The starting design is an 85-residue helical minibinder modelled against a C-type lysozyme inhibitor domain-containing protein from Bacteroidota. Every structure and binding effect described here comes from computation, and none has been measured.

Target sequence: MRHTYLFVLLTFVATSISTSCIKEKETQPMSCVLETANAVFTEASIEVTYTLEVSGDYQVASFYYYDETGKVIIENPTGPSSITVALTNQKLLKAGAEGSVKTGAMKVSYTAQTNTNLYTGSDQCVQTTQ

Starting binder: NEFLEEFKELFQELQNIVLIYFLDVREDYEREGRIDGRKLRRDVRSFVKQGGVSPEMRELRDKLSEEEREELEEWIEEEIRRLIQ

A model of the two together, with the target as the first chain:
Amino acid sequence: MRHTYLFVLLTFVATSISTSCIKEKETQPMSCVLETANAVFTEASIEVTYTLEVSGDYQVASFYYYDETGKVIIENPTGPSSITVALTNQKLLKAGAEGSVKTGAMKVSYTAQTNTNLYTGSDQCVQTTQ
Amino acid sequence: NEFLEEFKELFQELQNIVLIYFLDVREDYEREGRIDGRKLRRDVRSFVKQGGVSPEMRELRDKLSEEEREELEEWIEEEIRRLIQ
Repeated sequence: MRHTYLFVLLTFVATSISTSCIKEKETQPMSCVLETANAVFTEASIEVTYTLEVSGDYQVASFYYYDETGKVIIENPTGPSSITVALTNQKLLKAGAEGSVKTGAMKVSYTAQTNTNLYTGSDQCVQTTQ
Repeated sequence: NEFLEEFKELFQELQNIVLIYFLDVREDYEREGRIDGRKLRRDVRSFVKQGGVSPEMRELRDKLSEEEREELEEWIEEEIRRLIQ
């Protein structure tokens, strides 16, 4: 008589993993509103590099800068960004960002080097776990 | 103070460039019909801290006491409000 019943009892590991409730301290996101100081230039034309730098656990809601057309807004950038623009008339030099960090950093900056001047600006937001 | 008055004269002479410096505040006013006073005050403080928009403004700013720089900041805030509104 061939009747081998292999009864695999699926043990519900009701794993009860209980809930050894994790009481670890959670780092709360810190709100960041970044904005470089305003600047203007005196040259007939310049080339400006605007930079968004990020690290760690961050969320960028927006990054903006000024170019020939005015304010340019990039919504929800997914990572760092570097944008070079040419300005042929006096314009506002400014960049900013909004977002949050848990354990991480956000930084905005600009740099323009000419024969006679260096234009720079930055702002940053940093949070560590402790 | 003679340097303070010279700064104000140069500020007014260069007001078109100065208004570019304050473009963000101007855009807020044009869009919303009012000026954010905290933003304006912050930008005025930055303007003086950087030495304005020309090397000559910076040289004049360097000759001002802290009290005179505060007086200048108040004057600039009022002047920007007048120019924008």

The binder lays its first helix across the target's loop residues Asn38 to Val40 and Gln90 to Leu92, reaching Tyr66 and Lys94 on the strands. From the second helix, binder Arg42 forms a salt bridge with target Glu35. Each variant is made from the current lead, initially this design, and compared with it. All mutations are in the binder.

## Histidine at position 17

What does Ile17His do? Ile17, on the first helix, rests against the target's Gln90.

The variant is predicted to bind far more weakly and is dropped. It has no reliable modelled pose, so its contacts are unknown. A flat, polar ring may be a poor substitute for a branched hydrocarbon here.

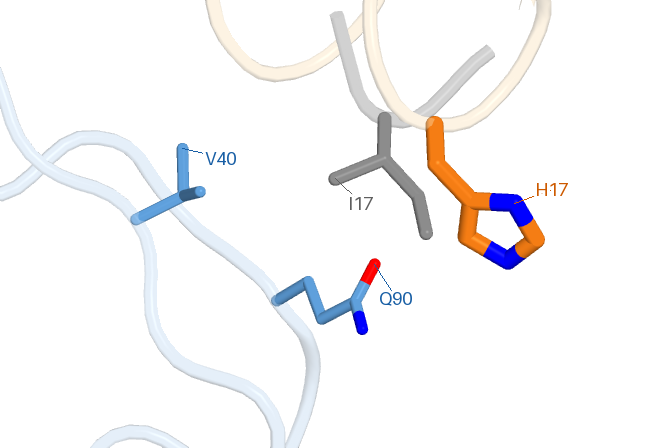
Ile17His overlaid on the lead's pose near Val40 and Gln90, with the old side chain gray, the new one orange and target residues blue. Each close-up shows one of several predicted models, with close polar atoms joined by dashes; the discussion ignores those that don't recur across predictions.

## An amide at position 24

How does Asp24Asn fare? On the first helix, Asp24 hydrogen-bonds to target Tyr66 and forms a salt bridge with Lys94, while lying close to the like-charged Glu35.

This mutation is computed to be unfavorable, and the lead stays. The variant's placement is uncertain, but asparagine keeps the size of aspartate while removing its charge. That suggests the attraction to Lys94 outweighs any repulsion from Glu35.

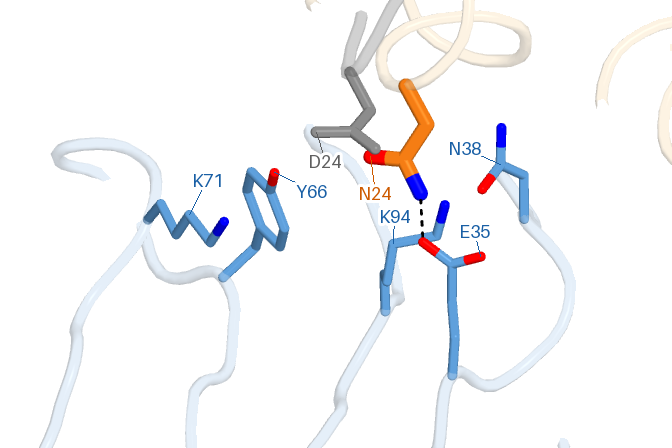
Asp24Asn with target Glu35, Asn38, Tyr66, Lys71 and Lys94.

## Glutamate at position 21

What follows from Tyr21Glu? Tyr21, also on the first helix, lies against target Asn38, Ala39 and Val40. Its backbone hydrogen-bonds to Asn38, and its side chain to that residue's backbone.

Glutamate is expected to hurt badly and is not kept. No dependable pose emerges. The likely cost is losing a broad ring against the loop, perhaps compounded by putting a charge beside nonpolar side chains.

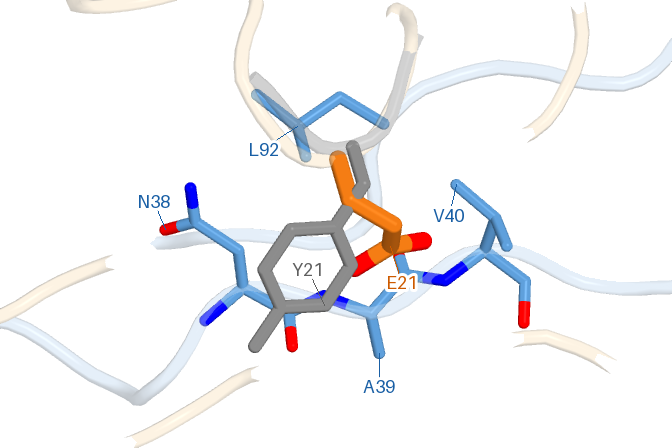
Tyr21Glu overlaid on the lead's pose, with target Asn38, Ala39, Val40 and Leu92.

## Positions 17, 42 and 50

What about Ile17Thr + Arg42Gln + Gln50Met? Ile17 contacts target Gln90. On the second helix, Arg42 pairs with target Glu35 near the like-charged Lys94, and Gln50 just grazes Asn38 and Ala39.

The result is expected to be a much weaker binder, with no trustworthy pose, and is set aside. Threonine offers less nonpolar surface at 17 and glutamine cannot form a salt bridge at 42, but the loss cannot be assigned to any one mutation.

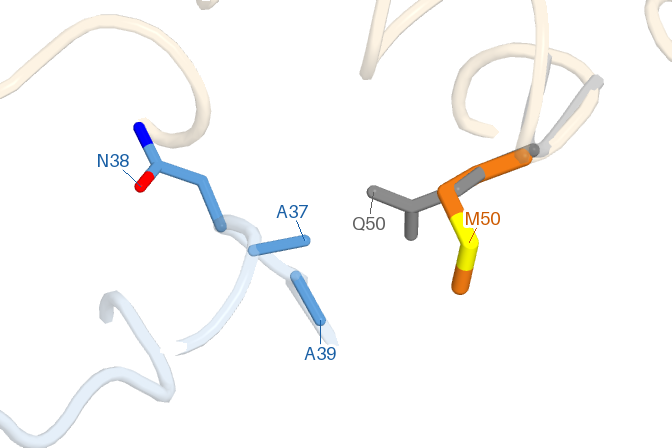
Gln50Met overlaid on the lead's pose, with target Ala37, Asn38 and Ala39.

## Asparagine at position 21

Where does Tyr21Asn leave the design? The tyrosine both covers the target's Asn38 to Val40 stretch and hydrogen-bonds with it.

The swap is predicted to weaken binding sharply, so tyrosine stays. The model cannot place this variant with confidence. Asparagine is neutral and can hydrogen-bond, so charge alone is unlikely to explain the glutamate result. Both replacements lack the ring's reach and surface.

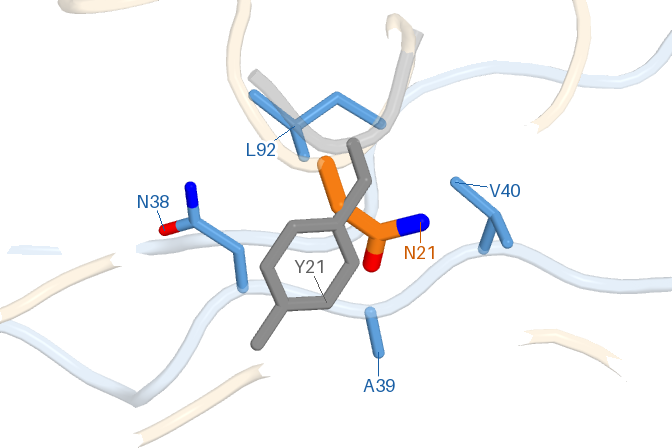
Tyr21Asn overlaid on the lead's pose, with target Asn38, Ala39, Val40 and Leu92.

## Methionine and serine

How does Tyr21Met + Gln50Ser compare? Both original residues meet target Asn38 and Ala39, Tyr21 closely and Gln50 only lightly.

The pair is computed to be unfavorable and is discarded, though the drop is smaller than with glutamate or asparagine at 21. Methionine might retain some of the ring's nonpolar contact. With an uncertain pose and a second mutation present, that reading is tentative.

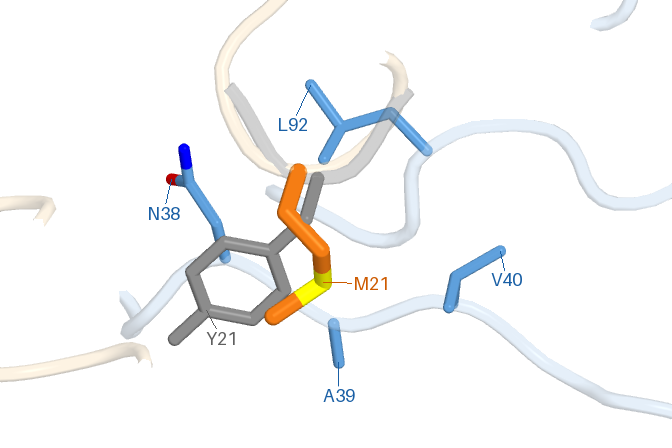
Tyr21Met with target Asn38, Ala39, Val40 and Leu92.

## Leucine and tyrosine

What happens with Ile20Leu + Val53Tyr? Ile20, on the first helix, nestles among target Val40, Gln90, Lys91 and Leu92. Val53, in a binder loop, also leans on Val40.

This variant is predicted to bind much more weakly, and the lead is unchanged. There is no credible pose to inspect. Leucine branches farther from the backbone than isoleucine and tyrosine is much bulkier than valine, so either could disturb the fit around Val40.

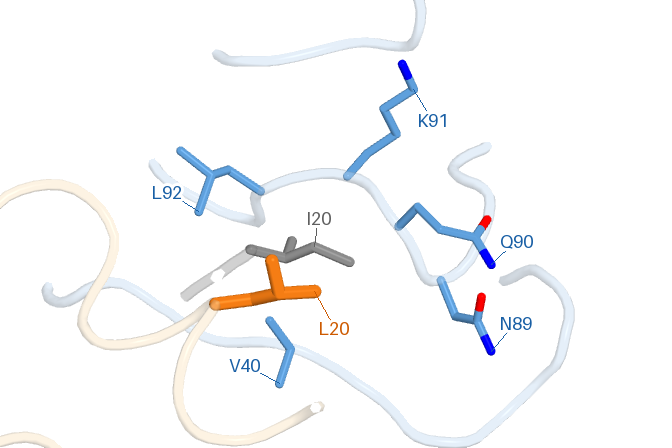
Ile20Leu with target Val40, Asn89, Gln90, Lys91 and Leu92.

## Alanine at position 21

What is the effect of Tyr21Ala? It trims the side chain lying along target Asn38, Ala39 and Val40 to a methyl group.

The trim is expected to hurt severely and is rejected, its pose unresolved. Alanine suits helices and brings neither charge nor bulk, so the simplest inference is that the tyrosine side chain itself supplies important contact.

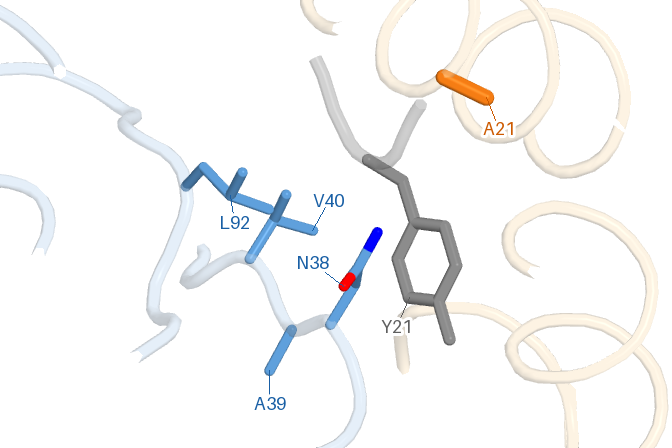
Tyr21Ala overlaid on the lead's pose, with target Asn38, Ala39, Val40 and Leu92.

## Positions 20 and 27

How does the design respond to Ile20Val + Glu27Leu? Ile20 spans target Val40 and the Gln90 to Leu92 loop, while Glu27, farther along the first helix, brushes Tyr66.

A weaker binder is expected, and neither mutation is kept. The pose is again unreliable. Valine may leave a gap where isoleucine fits, or leucine may suit position 27 poorly; this variant cannot separate the two.

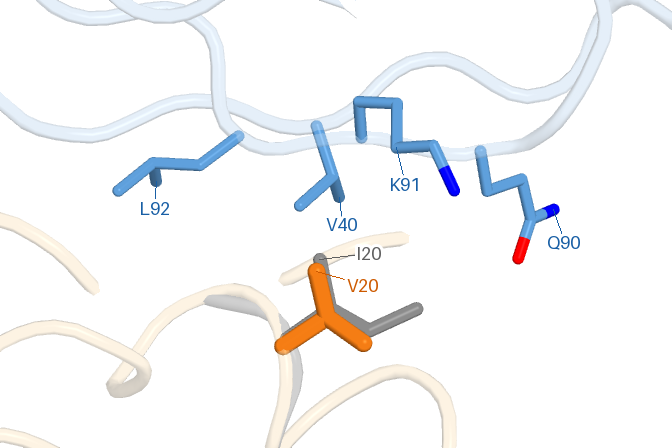
Ile20Val overlaid on the lead's pose, with target Val40, Gln90, Lys91 and Leu92.

## Arginine at position 16

What does Asn16Arg change? Asn16 sits on the first helix and makes no consistent contact with the target.

The mutation is predicted to strengthen binding greatly, and this variant becomes the current lead. Arg16 hydrogen-bonds to target Gln90. Its long side chain probably crosses a gap that asparagine cannot, adding a contact while leaving the packed residues in place.

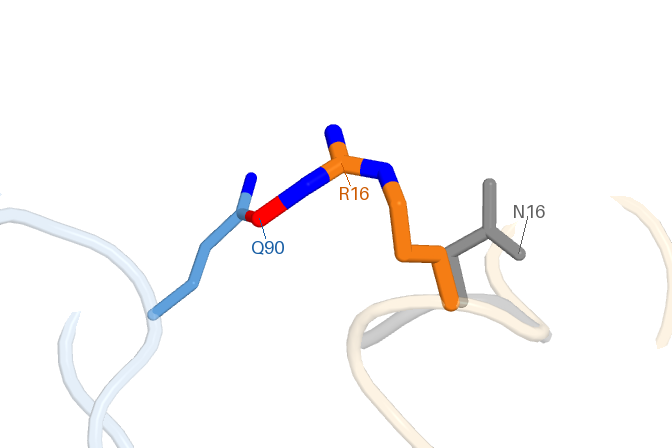
Asn16Arg with target Gln90.

## Positions 17 and 39

What comes of Ile17Leu + Lys39Arg? In the current lead, Ile17 sits against target Val40 and Gln90, and Lys39, on the second helix, only skims Glu35.

Together they are computed to be unfavorable, so the Asn16Arg design remains the lead. Leu17 keeps just a faint contact with Val40. Arg39 forms a salt bridge with Glu35 but also approaches the positive Lys94. Elsewhere, binder Gln50 gains a hydrogen bond to the backbone of target Asn38, while binder Asp43 loses its bond to that residue. The losses may outweigh the gains, though neither mutation can be singled out.

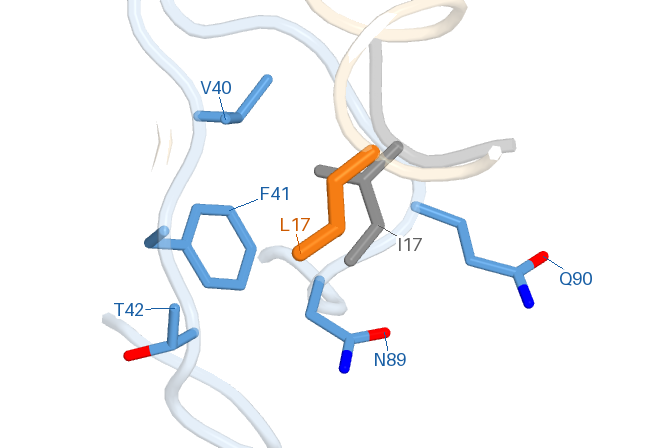
Ile17Leu with target Val40, Phe41, Thr42, Asn89 and Gln90.

## Positions 20 and 46

How does Ile20Leu + Ser46Asp turn out? Ile20 is tucked between the target's Val40 and Gln90 to Leu92, and Ser46, on the second helix, makes glancing contact with Ala37.

The combination is predicted to weaken binding greatly and is dropped, without a reliable pose. Ile20Leu has now appeared in large losses with different partners, which casts suspicion on it without isolating it.

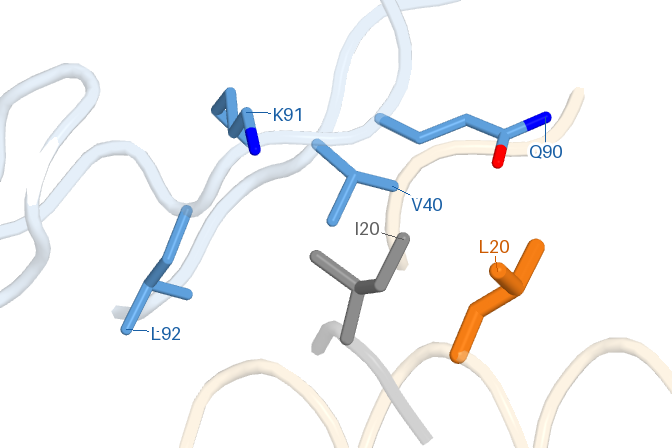
Ile20Leu overlaid on the lead's pose, with target Val40, Gln90, Lys91 and Leu92.

## Position 21 alongside Arg16

How does Tyr21Glu behave with Arg16 present? Tyr21 still lies along target Asn38 to Val40 and hydrogen-bonds with Asn38.

Once more the variant is expected to be a far weaker binder, and it is not carried forward. Its position on the target is uncertain. The added bond to Gln90 apparently cannot make up for the missing ring.

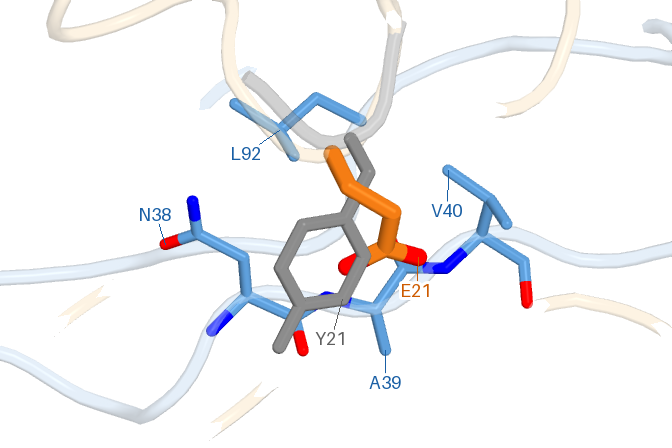
Tyr21Glu overlaid on the Arg16 lead's pose, with target Asn38, Ala39, Val40 and Leu92.

## Two aspartates

What do we get from Asp24Ala + Asp43Glu? In the lead, Asp24 presses against target Lys94 and forms a salt bridge with it, close to Glu35. Asp43, on the second helix, hydrogen-bonds to target Asn38.

This pair is computed to be strongly unfavorable and is left behind. No pose can be trusted. Losing the charge at 24 fits the Asp24Asn result, although the longer side chain at 43 could also contribute.

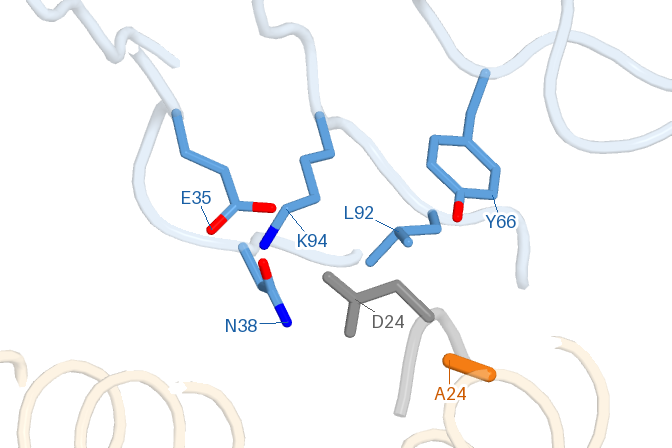
Asp24Ala overlaid on the lead's pose, with target Glu35, Asn38, Tyr66, Leu92 and Lys94.

## Positions 17, 43 and 55

How does Ile17Leu + Asp43Asn + Pro55Glu fare? Ile17 contacts target Val40 and Gln90, and Asp43 bonds to Asn38. Pro55, on the third helix, has no lasting contact with the target.

The variant is predicted to bind more tightly and takes over as the lead. Leu17 rests on Gln90, Asn43 only brushes Asn38, and Glu55 makes no consistent target contact. Binder Gln50 gains a hydrogen bond to the backbone of Asn38. Binder Arg42 no longer crowds the like-charged Lys94, and binder Val53 loses its packing on Val40.

A small shift in seating may be responsible, but the contacts do not clearly explain the gain. Ile17Leu also appeared in an unfavorable variant, so its own effect remains open.

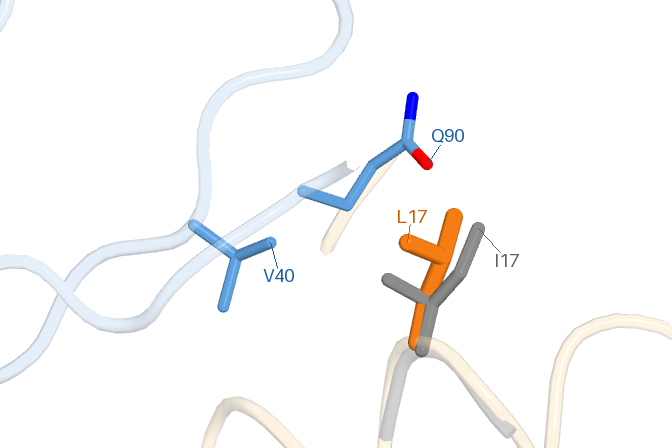
Ile17Leu with target Val40 and Gln90.

## Positions 39 and 46

What does Lys39Arg + Ser46Asp do on this lead? Both original residues make only slight contact from the second helix, Lys39 with target Glu35 and Ser46 with Ala37.

The pair is expected to help, and the variant becomes the current lead. Arg39 forms a salt bridge with Glu35, despite the nearby Lys94, and Asp46 settles against Ala37. Firmer contact along this helix plausibly explains the gain, though the credit cannot be divided. Each mutation appeared earlier in an unfavorable pair, which shows how little a combined result says about its parts.

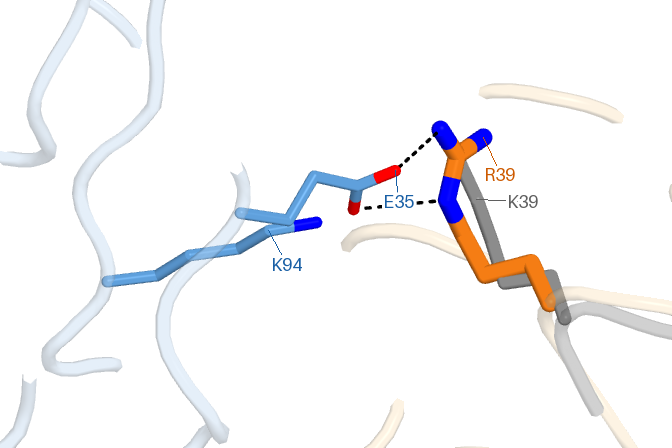
Lys39Arg with target Glu35 and Lys94.

## The resulting design

The best design overall carries Asn16Arg + Ile17Leu + Lys39Arg + Asp43Asn + Ser46Asp + Pro55Glu. It is predicted to bind far more tightly than the starting design, with a confidently modelled interface.

Final binder: NEFLEEFKELFQELQRLVLIYFLDVREDYEREGRIDGRRLRRNVRDFVKQGGVSEEMRELRDKLSEEEREELEEWIEEEIRRLIQ

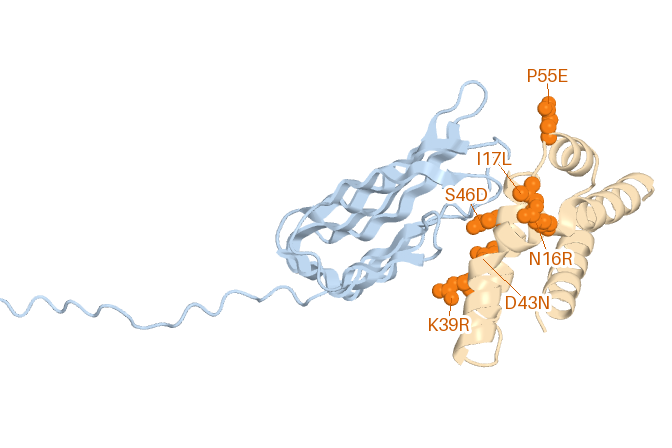
The final complex, with the target pale blue, the binder pale orange and side chains that differ from the start as orange spheres.

## What this target wants

The predictions favor a first helix that fits closely against the target's loops. Binder position 21 calls for tyrosine, covering Asn38 to Val40 and hydrogen-bonding with Asn38. Position 20 appears to suit isoleucine, between Val40 and Gln90 to Leu92, though it was never changed alone. Isoleucine or leucine serves at 17, and Leu23 rests on target Tyr66 and Leu92.

Around that core, the predictions favor polar side chains with a partner in reach: arginine at 16 for target Gln90 and aspartate at 24 for Lys94. In the final model, binder Glu27 hydrogen-bonds to Tyr66. The second helix adds Arg39 and Arg42 against Glu35, Asp46 against Ala37, and Gln50 bonded to the backbone of Asn38, although their separate contributions are unknown.

The changes to avoid, on these predictions, are giving up the ring at 21, removing the negative charge at 24, putting histidine at 17 and, less certainly, putting threonine at 17 or reshaping the side chain at 20.